# Designing a nanobody against AdhR

The nanobody covered a mostly helical surface of AdhR, an HTH-type transcriptional regulator from Bacillota. The patch joined the end of a helix near the N terminus, and the loop after it, to a later helix bearing both acidic and nonpolar side chains.

Target sequence: MKYTIKEVSEKTGISPYTLRFYEKKGILPNIERDVHGVRMFDDDHIIWIEMVQALRSTNLPLLEIKQYLELYNEGNKTLQQRKVMLTHQKFEVEKQISCLMKALERINYKLALIDVQENKYEKMP

Starting nanobody: QLQLVESGGGLVQAGGSMRLSCAASRNIANIGTGWHRQAPGKQRELVAKIMDRSTEYADSVKGRFTISRDNTKNTVYLQMNSLKVEDTAVYYCAALSMFGRVLYWGQGTQVTVSS

This is the structural model for those sequences.
Amino acid sequence: MKYTIKEVSEKTGISPYTLRFYEKKGILPNIERDVHGVRMFDDDHIIWIEMVQALRSTNLPLLEIKQYLELYNEGNKTLQQRKVMLTHQKFEVEKQISCLMKALERINYKLALIDVQENKYEKMP
Amino acid sequence: QLQLVESGGGLVQAGGSMRLSCAASRNIANIGTGWHRQAPGKQRELVAKIMDRSTEYADSVKGRFTISRDNTKNTVYLQMNSLKVEDTAVYYCAALSMFGRVLYWGQGTQVTVSS
Repeated sequence: MKYTIKEVSEKTGISPYTLRFYEKKGILPNIERDVHGVRMFDDDHIIWIEMVQALRSTNLPLLEIKQYLELYNEGNKTLQQRKVMLTHQKFEVEKQISCLMKALERINYKLALIDVQENKYEKMP
Repeated sequence: QLQLVESGGGLVQAGGSMRLSCAASRNIANIGTGWHRQAPGKQRELVAKIMDRSTEYADSVKGRFTISRDNTKNTVYLQMNSLKVEDTAVYYCAALSMFGRVLYWGQGTQVTVSS
């Protein structure tokens, strides 16, 4: 079954602009065009697009997503290389979690200071 | 064309168990999958979904149903235990986007729970 870019967008929830951008960057390879130059997507492209989105959700930069997908296309001989990439990204995400938790602690402290200030005013005659 | 084919349905006595299978014609490891059901005269409802290792269940089936996935076989399972008459429905396999949209539906398999 073939889909237009609009149909792919409606099916996946990804904008046509983003889909064209992925093609331009080589993240979405092998998109055929009809005799009028219109993009034709198939079910394999839909599955590929969803894999791109799964990788995006890991906070991998687009260049690294492209590299990962190139390795993925080479099959199981690249499994260890792909594991190294994802292990490094796991460490980066863990660092981001730690930073966000520290930010949350700072926010909670400032909220507590405000609570003390509010209680001070409420108790004053 | 991506196809989802359900199997394992049939007749079972209340309190019994049944396992549904959904075989995909393509690799589905990187998409979500789920099971919906439609009882007679009712709208189709989500029963269970799995995205990566995250699972979600309808309240009516929590603790009784388990969704799982075998990526080497491109197959999604629904283990249904402690079946009730109210579980009687056509069960549909679904492939899901990262945003929870249904990408593809299966043809459905009938599950009938007798008292």

All structures and outcomes here were predicted by computation, and none was checked by experiment. Residues are numbered sequentially along each chain, not by an antibody scheme. Each mutant was made from, and compared with, the best design so far, called the incumbent.

## Mutant 1: position 98

Serine in place of Met98, in CDR3, was strongly disfavored by the calculation. Methionine had rested against target Gln53 and Ala54 while its backbone hydrogen-bonded to target Glu50. The mutant could not be placed reliably, perhaps because the starting design depended on that packing, and it was dropped.

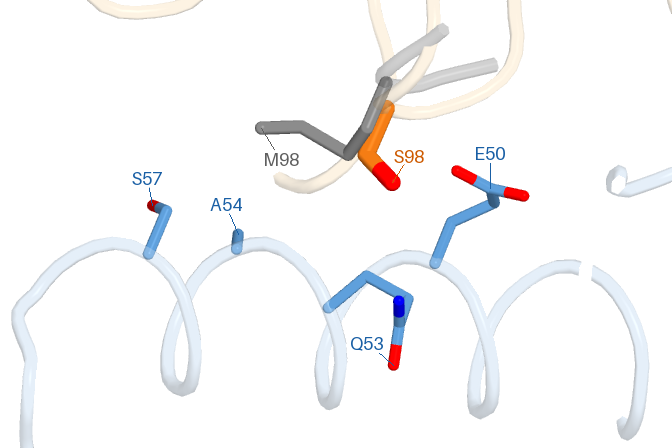
Serine (orange) in place of Met98 (gray), overlaid on the earlier pose, with target Glu50, Gln53 and Ala54 in blue. The close-ups each come from a single predicted structure, whose polar contacts are dashed; a bond that most other predictions lack is treated as absent in the text.

## Mutant 2: positions 97, 98, 103 and 104

Phenylalanine in place of Ser97, valine in place of Met98, arginine in place of Leu103 and isoleucine in place of Tyr104 gave a large predicted loss. In the incumbent's CDR3, Leu103 lay against target Lys11, Thr12 and Glu50, and Tyr104 hydrogen-bonded to target Asp43, which an isoleucine side chain cannot do. No dependable complex emerged, and no single edit could be blamed.

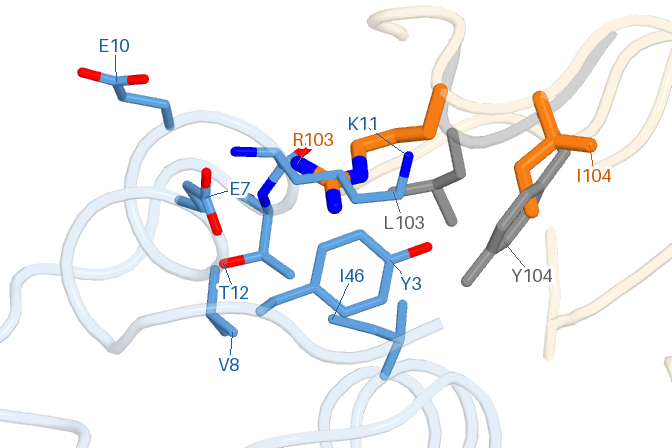
Arginine in place of Leu103 and isoleucine in place of Tyr104, overlaid on the earlier pose near target Lys11, Thr12 and Ile46.

## Mutant 3: positions 31, 52, 98 and 101

Leucine in place of Ile31, phenylalanine in place of Asp52, glutamine in place of Met98 and tyrosine in place of Arg101 were together predicted to diminish binding sharply. Ile31 of CDR1 had contacted target Ile47 and Glu50, and Arg101 of CDR3 had met target Gly13. Losing methionine's packing may again have mattered, but the mutant's position was too uncertain to tell.

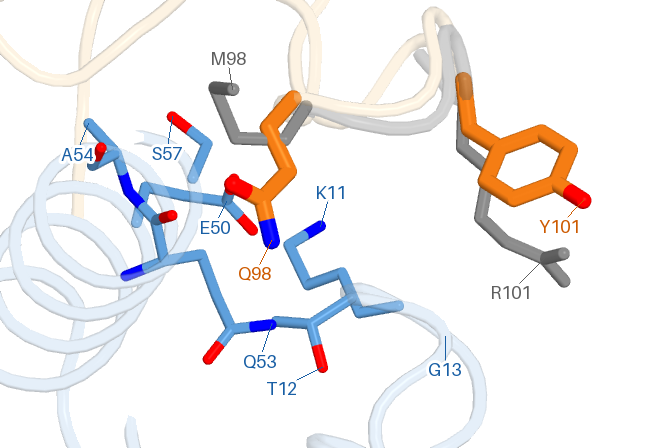
Tyrosine in place of Arg101 and glutamine in place of Met98, overlaid on the earlier pose near target Gly13, Glu50 and Gln53.

## Mutant 4: position 99

Glutamine in place of Phe99 brought a predicted gain. Both CDR3 residues lay against target Gly13, so the contacts did not explain the difference. A flexible, polar amide may suit the backbone of this target loop better than an aromatic ring. This mutant became the incumbent.

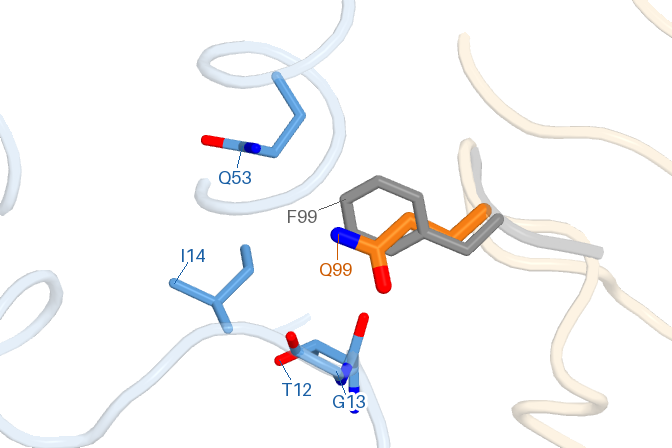
Glutamine in place of Phe99, beside target Thr12, Gly13 and Ile14.

## Mutant 5: position 30

Phenylalanine in place of Asn30, in CDR1, was predicted to boost binding and was carried forward. Asparagine had only grazed target Glu50, Met51 and Tyr72, whereas the ring settled against the first two, plausibly burying more nonpolar surface. Binder Arg26 took over from framework Leu2 in contacting target Ile47, and binder Leu103 lost contact with target Ile46.

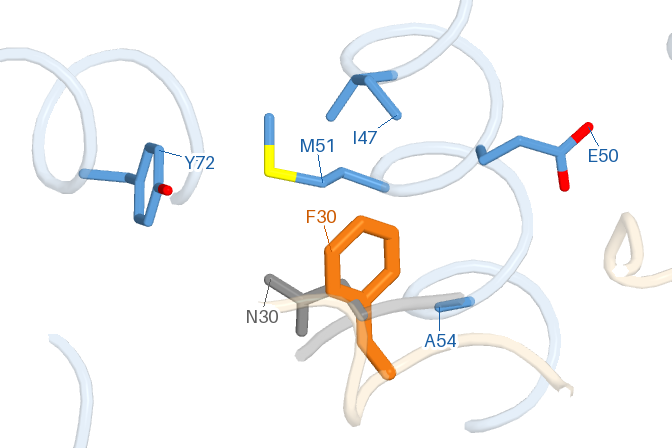
Phenylalanine in place of Asn30, with target Glu50, Met51 and Tyr72.

## Mutant 6: positions 97, 99, 101 and 103

The calculation strongly disfavored lysine in place of Ser97, histidine in place of Gln99, asparagine in place of Arg101 and arginine in place of Leu103, taken together. Arg101 had hydrogen-bonded to the backbone of target Glu10, which the shorter asparagine might not reach. Long, charged side chains at 97 and 103 may also have crowded the interface, though no trustworthy arrangement was found.

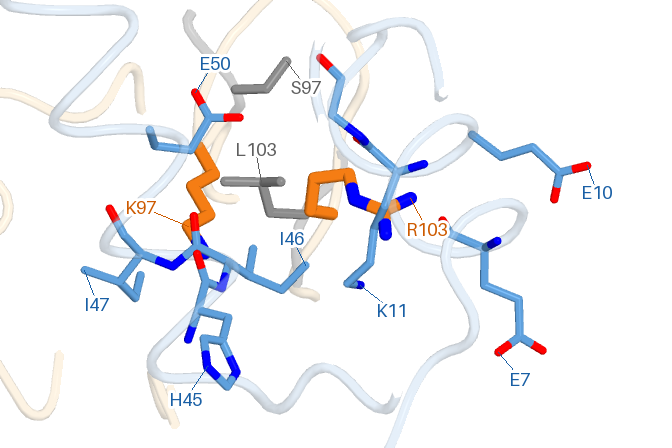
Arginine in place of Leu103 and lysine in place of Ser97, overlaid on the earlier pose near target Lys11, Thr12 and Glu50.

## Mutant 7: position 98

Serine in place of Met98, now alongside Phe30 and Gln99, left predicted binding about unchanged and was not adopted. Serine gave up contact with target Ala54 but kept the backbone bond to target Glu50 and added hydrogen bonds to that residue and target Gln53. Binder Ser97 also gained a bond to the backbone of target Thr12. Polar contacts apparently offset the lost packing, and the contrast with mutant 1 suggested that this trade depended on the surrounding residues.

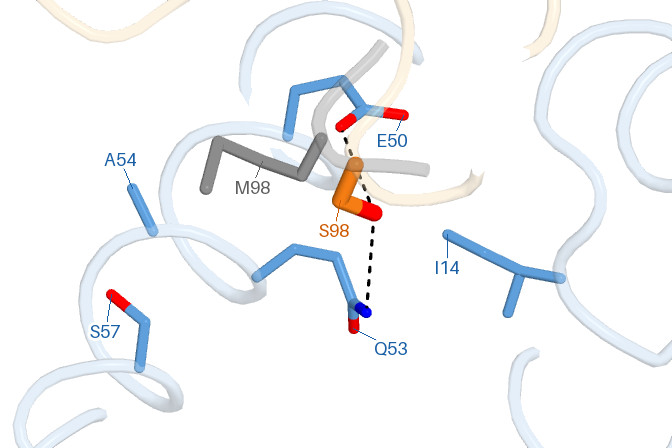
Serine in place of Met98, with target Glu50, Gln53 and Ala54.

## Mutant 8: position 52

Phenylalanine in place of Asp52 produced a predicted loss. The CDR2 aspartate had made no consistent contact with AdhR, and the ring merely brushed target Ser57. The edit probably left a large nonpolar group exposed with little in return.

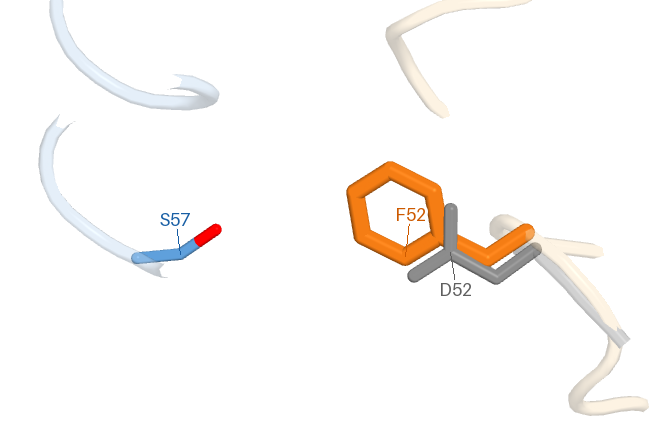
Phenylalanine in place of Asp52, near target Ser57.

## Mutant 9: position 104

Arginine in place of Tyr104 was predicted to diminish binding greatly. The CDR3 tyrosine had nestled among target Lys11, Asp43 and Ile46, hydrogen-bonding to the aspartate. Although arginine can pair with an acid, the mutant found no convincing placement. Loss of the ring, or added positive charge beside the lysine, could account for this.

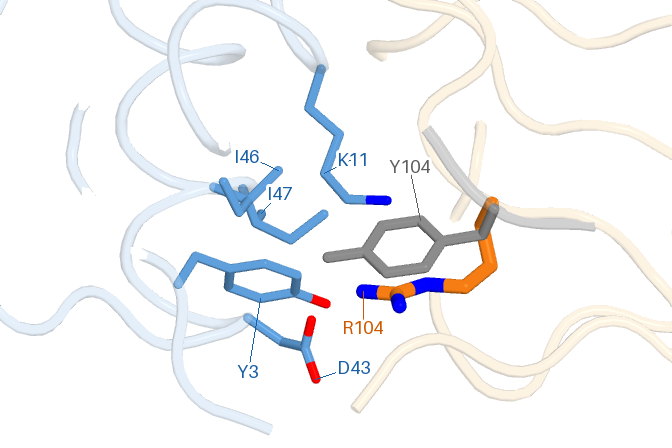
Arginine in place of Tyr104, overlaid on the earlier pose near target Lys11, Asp43 and Ile46.

## Mutant 10: positions 31, 51, 56 and 98

The combination of leucine in place of Ile31, arginine in place of the binder's Met51, aspartate in place of Glu56 and serine in place of Met98 was favored by the calculation. All four edits entered the incumbent.

Leucine kept isoleucine's contact with target Glu50, while CDR2 positions 51 and 56 had no lasting target contact before or after. Ser98 again hydrogen-bonded to target Glu50 and Gln53. Binder Ser97 bonded to the backbone of target Thr12 and, with binder Gln99, packed against that residue, while binder Tyr104 lost contact with target Ile46. Since serine alone had been neutral, the other edits presumably contributed, but the contacts did not reveal how.

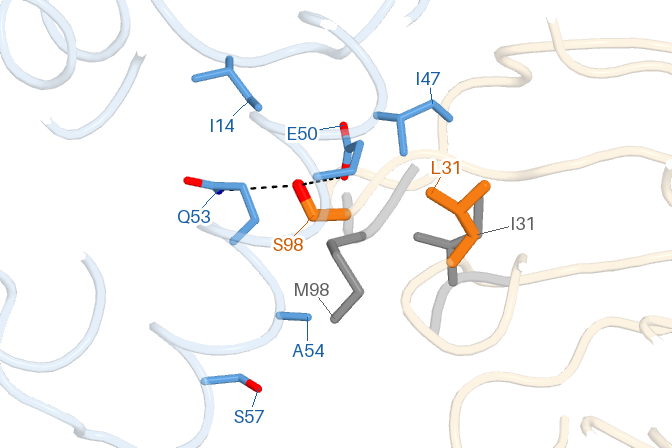
Serine in place of Met98 and leucine in place of Ile31, with target Ile47, Glu50 and Gln53.

## Mutant 11: positions 30, 31, 98 and 103

Leucine in place of Phe30, serine in place of Leu31, asparagine in place of Ser98 and valine in place of Leu103 led to a large predicted loss. Three of these edits shrank nonpolar side chains that had covered target Met51, Glu50, Lys11 and Thr12, and the other altered a hydrogen-bonding residue. Thinner packing was a possible cause, but the complex could not be modelled with confidence.

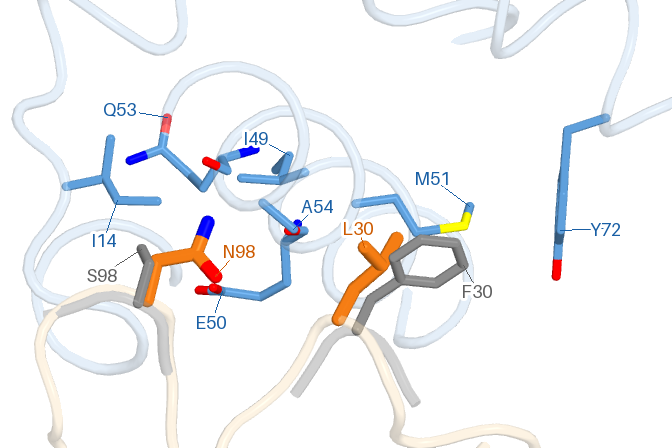
Asparagine in place of Ser98 and leucine in place of Phe30, overlaid on the earlier pose near target Glu50, Met51 and Gln53.

## Mutant 12: positions 27, 97, 98 and 104

Threonine in place of Asn27, alanine in place of Ser97, aspartate in place of Ser98 and arginine in place of Tyr104 were heavily disfavored as a set, leaving no reliable pose. Asn27 of CDR1 had only skimmed target Tyr72. Alanine removed a hydroxyl beside target Thr12, and aspartate might repel target Glu50. The arginine edit had already been costly alone in an earlier incumbent.

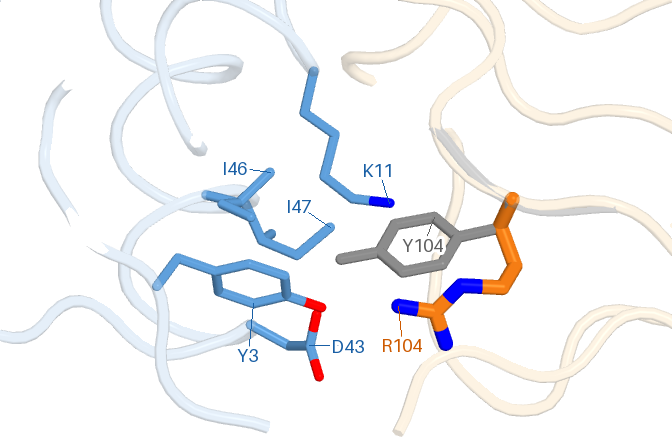
Arginine in place of Tyr104, superimposed on the earlier pose beside target Lys11, Asp43 and Ile46.

## Mutant 13: position 97

Asparagine in place of Ser97 was predicted to diminish binding. Its hydrogen bond went to the backbone of target Lys11 instead of Thr12. Binder Gln99 traded packing against target Thr12 for a bond to the backbone of target Gly13, and binder Ser98 lost its side-chain bonds to target Glu50 and Gln53. The larger residue seemed to unsettle its CDR3 neighbors.

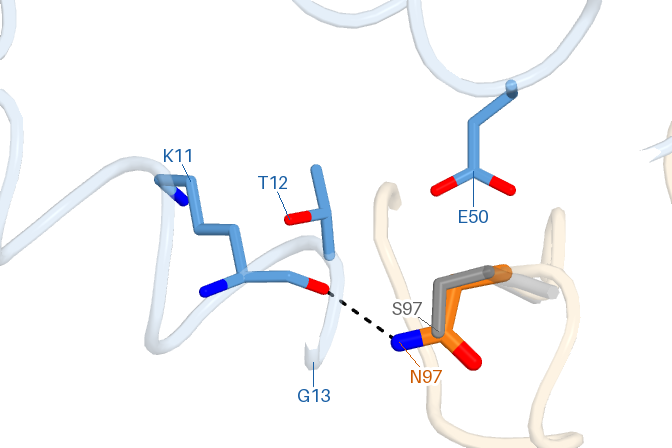
Asparagine in place of Ser97, with target Lys11, Thr12 and Gly13.

## Mutant 14: position 97

With arginine in place of Ser97, the predicted loss was large. Serine had fitted against target Thr12 and bonded to its backbone, whereas the mutant had no well-defined position on AdhR. There was probably too little room for so long a side chain, despite the complementary charge of target Glu50 nearby.

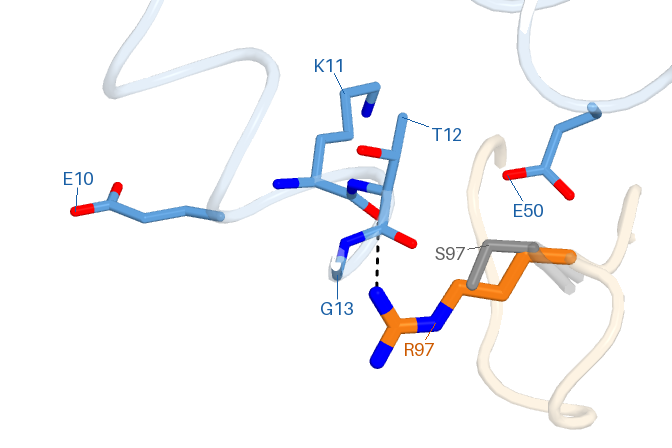
Arginine in place of Ser97, overlaid on the earlier pose near target Lys11, Thr12 and Glu50.

## Mutant 15: position 97

Threonine in place of Ser97 was strongly disfavored by the calculation. Although it retained a hydroxyl, it leaned on target Glu50 instead of bonding to target Thr12. Binder Ser98 lost both side-chain hydrogen bonds and its packing against target Gln53. Even one added methyl group appeared enough to disturb the loop's fit.

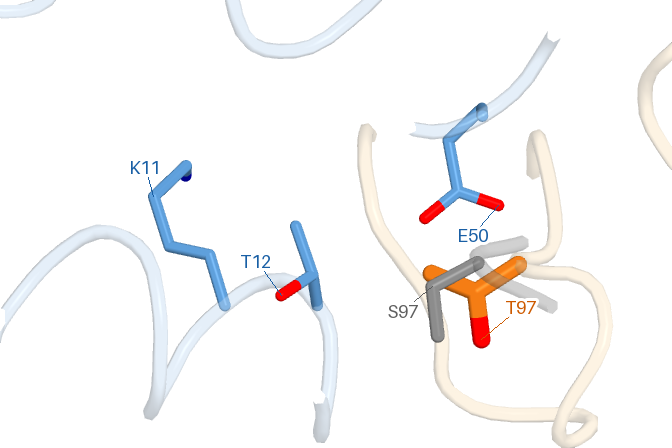
Threonine in place of Ser97, with target Lys11, Thr12 and Glu50.

## Mutant 16: position 99

Asparagine in place of Gln99 resulted in a predicted loss. The shorter amide hydrogen-bonded to the backbones of target Thr12 and Gly13, where glutamine had packed. Meanwhile binder Ser97 lost its hold on target Thr12, and binder Ser98 its bond to target Gln53. The new bonds apparently did not repay those losses.

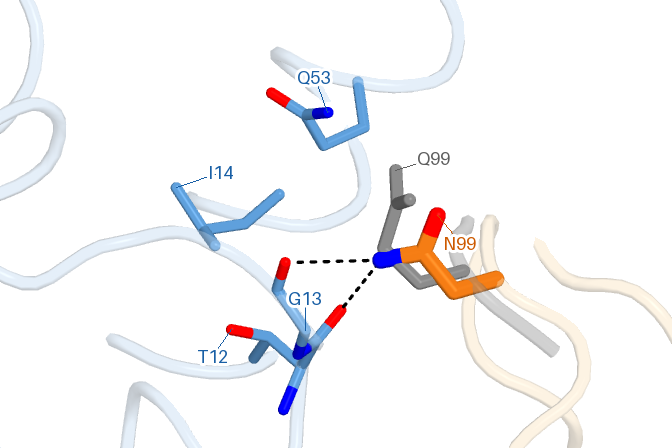
Asparagine in place of Gln99, with target Thr12, Gly13 and Gln53.

## The resulting design and what AdhR wants

Mutant 10 was the best design overall, a large predicted gain over the start, with an interface modelled at moderate confidence. It differed from the start by carrying Phe30, Leu31, Arg51, Asp56, Ser98 and Gln99.

Final nanobody: QLQLVESGGGLVQAGGSMRLSCAASRNIAFLGTGWHRQAPGKQRELVAKIRDRSTDYADSVKGRFTISRDNTKNTVYLQMNSLKVEDTAVYYCAALSSQGRVLYWGQGTQVTVSS

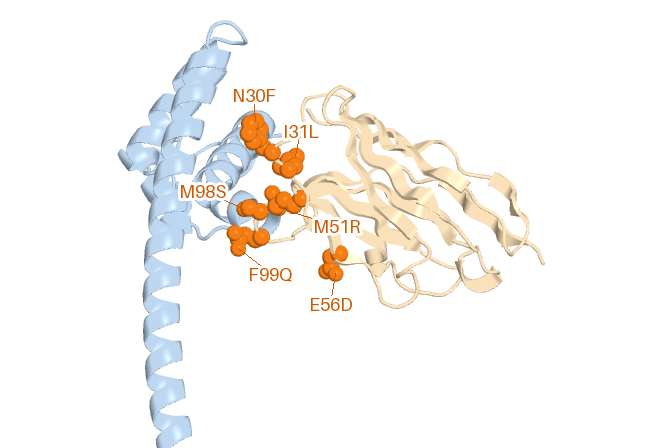
The final complex, with AdhR pale blue, the nanobody pale orange and side chains that differ from the start as orange spheres.

The predictions favored a CDR3 bridging the target's Thr12 region and its Glu50 helix. Binder position 97 did best with a small serine, and each larger residue tried alone was disfavored. At 98, serine could replace methionine's packing with hydrogen bonds, but only once Phe30 and Gln99 were present. Glutamine at 99 outperformed both phenylalanine and asparagine. Binder Arg101, Leu103 and Tyr104 covered the target from Glu10 to Gly13 and at Asp43, although only the tyrosine was probed alone.

In CDR1, the predictions favored phenylalanine at 30 against target Met51, accompanied by a nonpolar residue at 31 and a salt bridge from Arg26 to target Asp44. They argued against bulk at 97, arginine at 104, a ring at the outlying position 52, and new hydrogen bonds gained at the expense of neighboring contacts.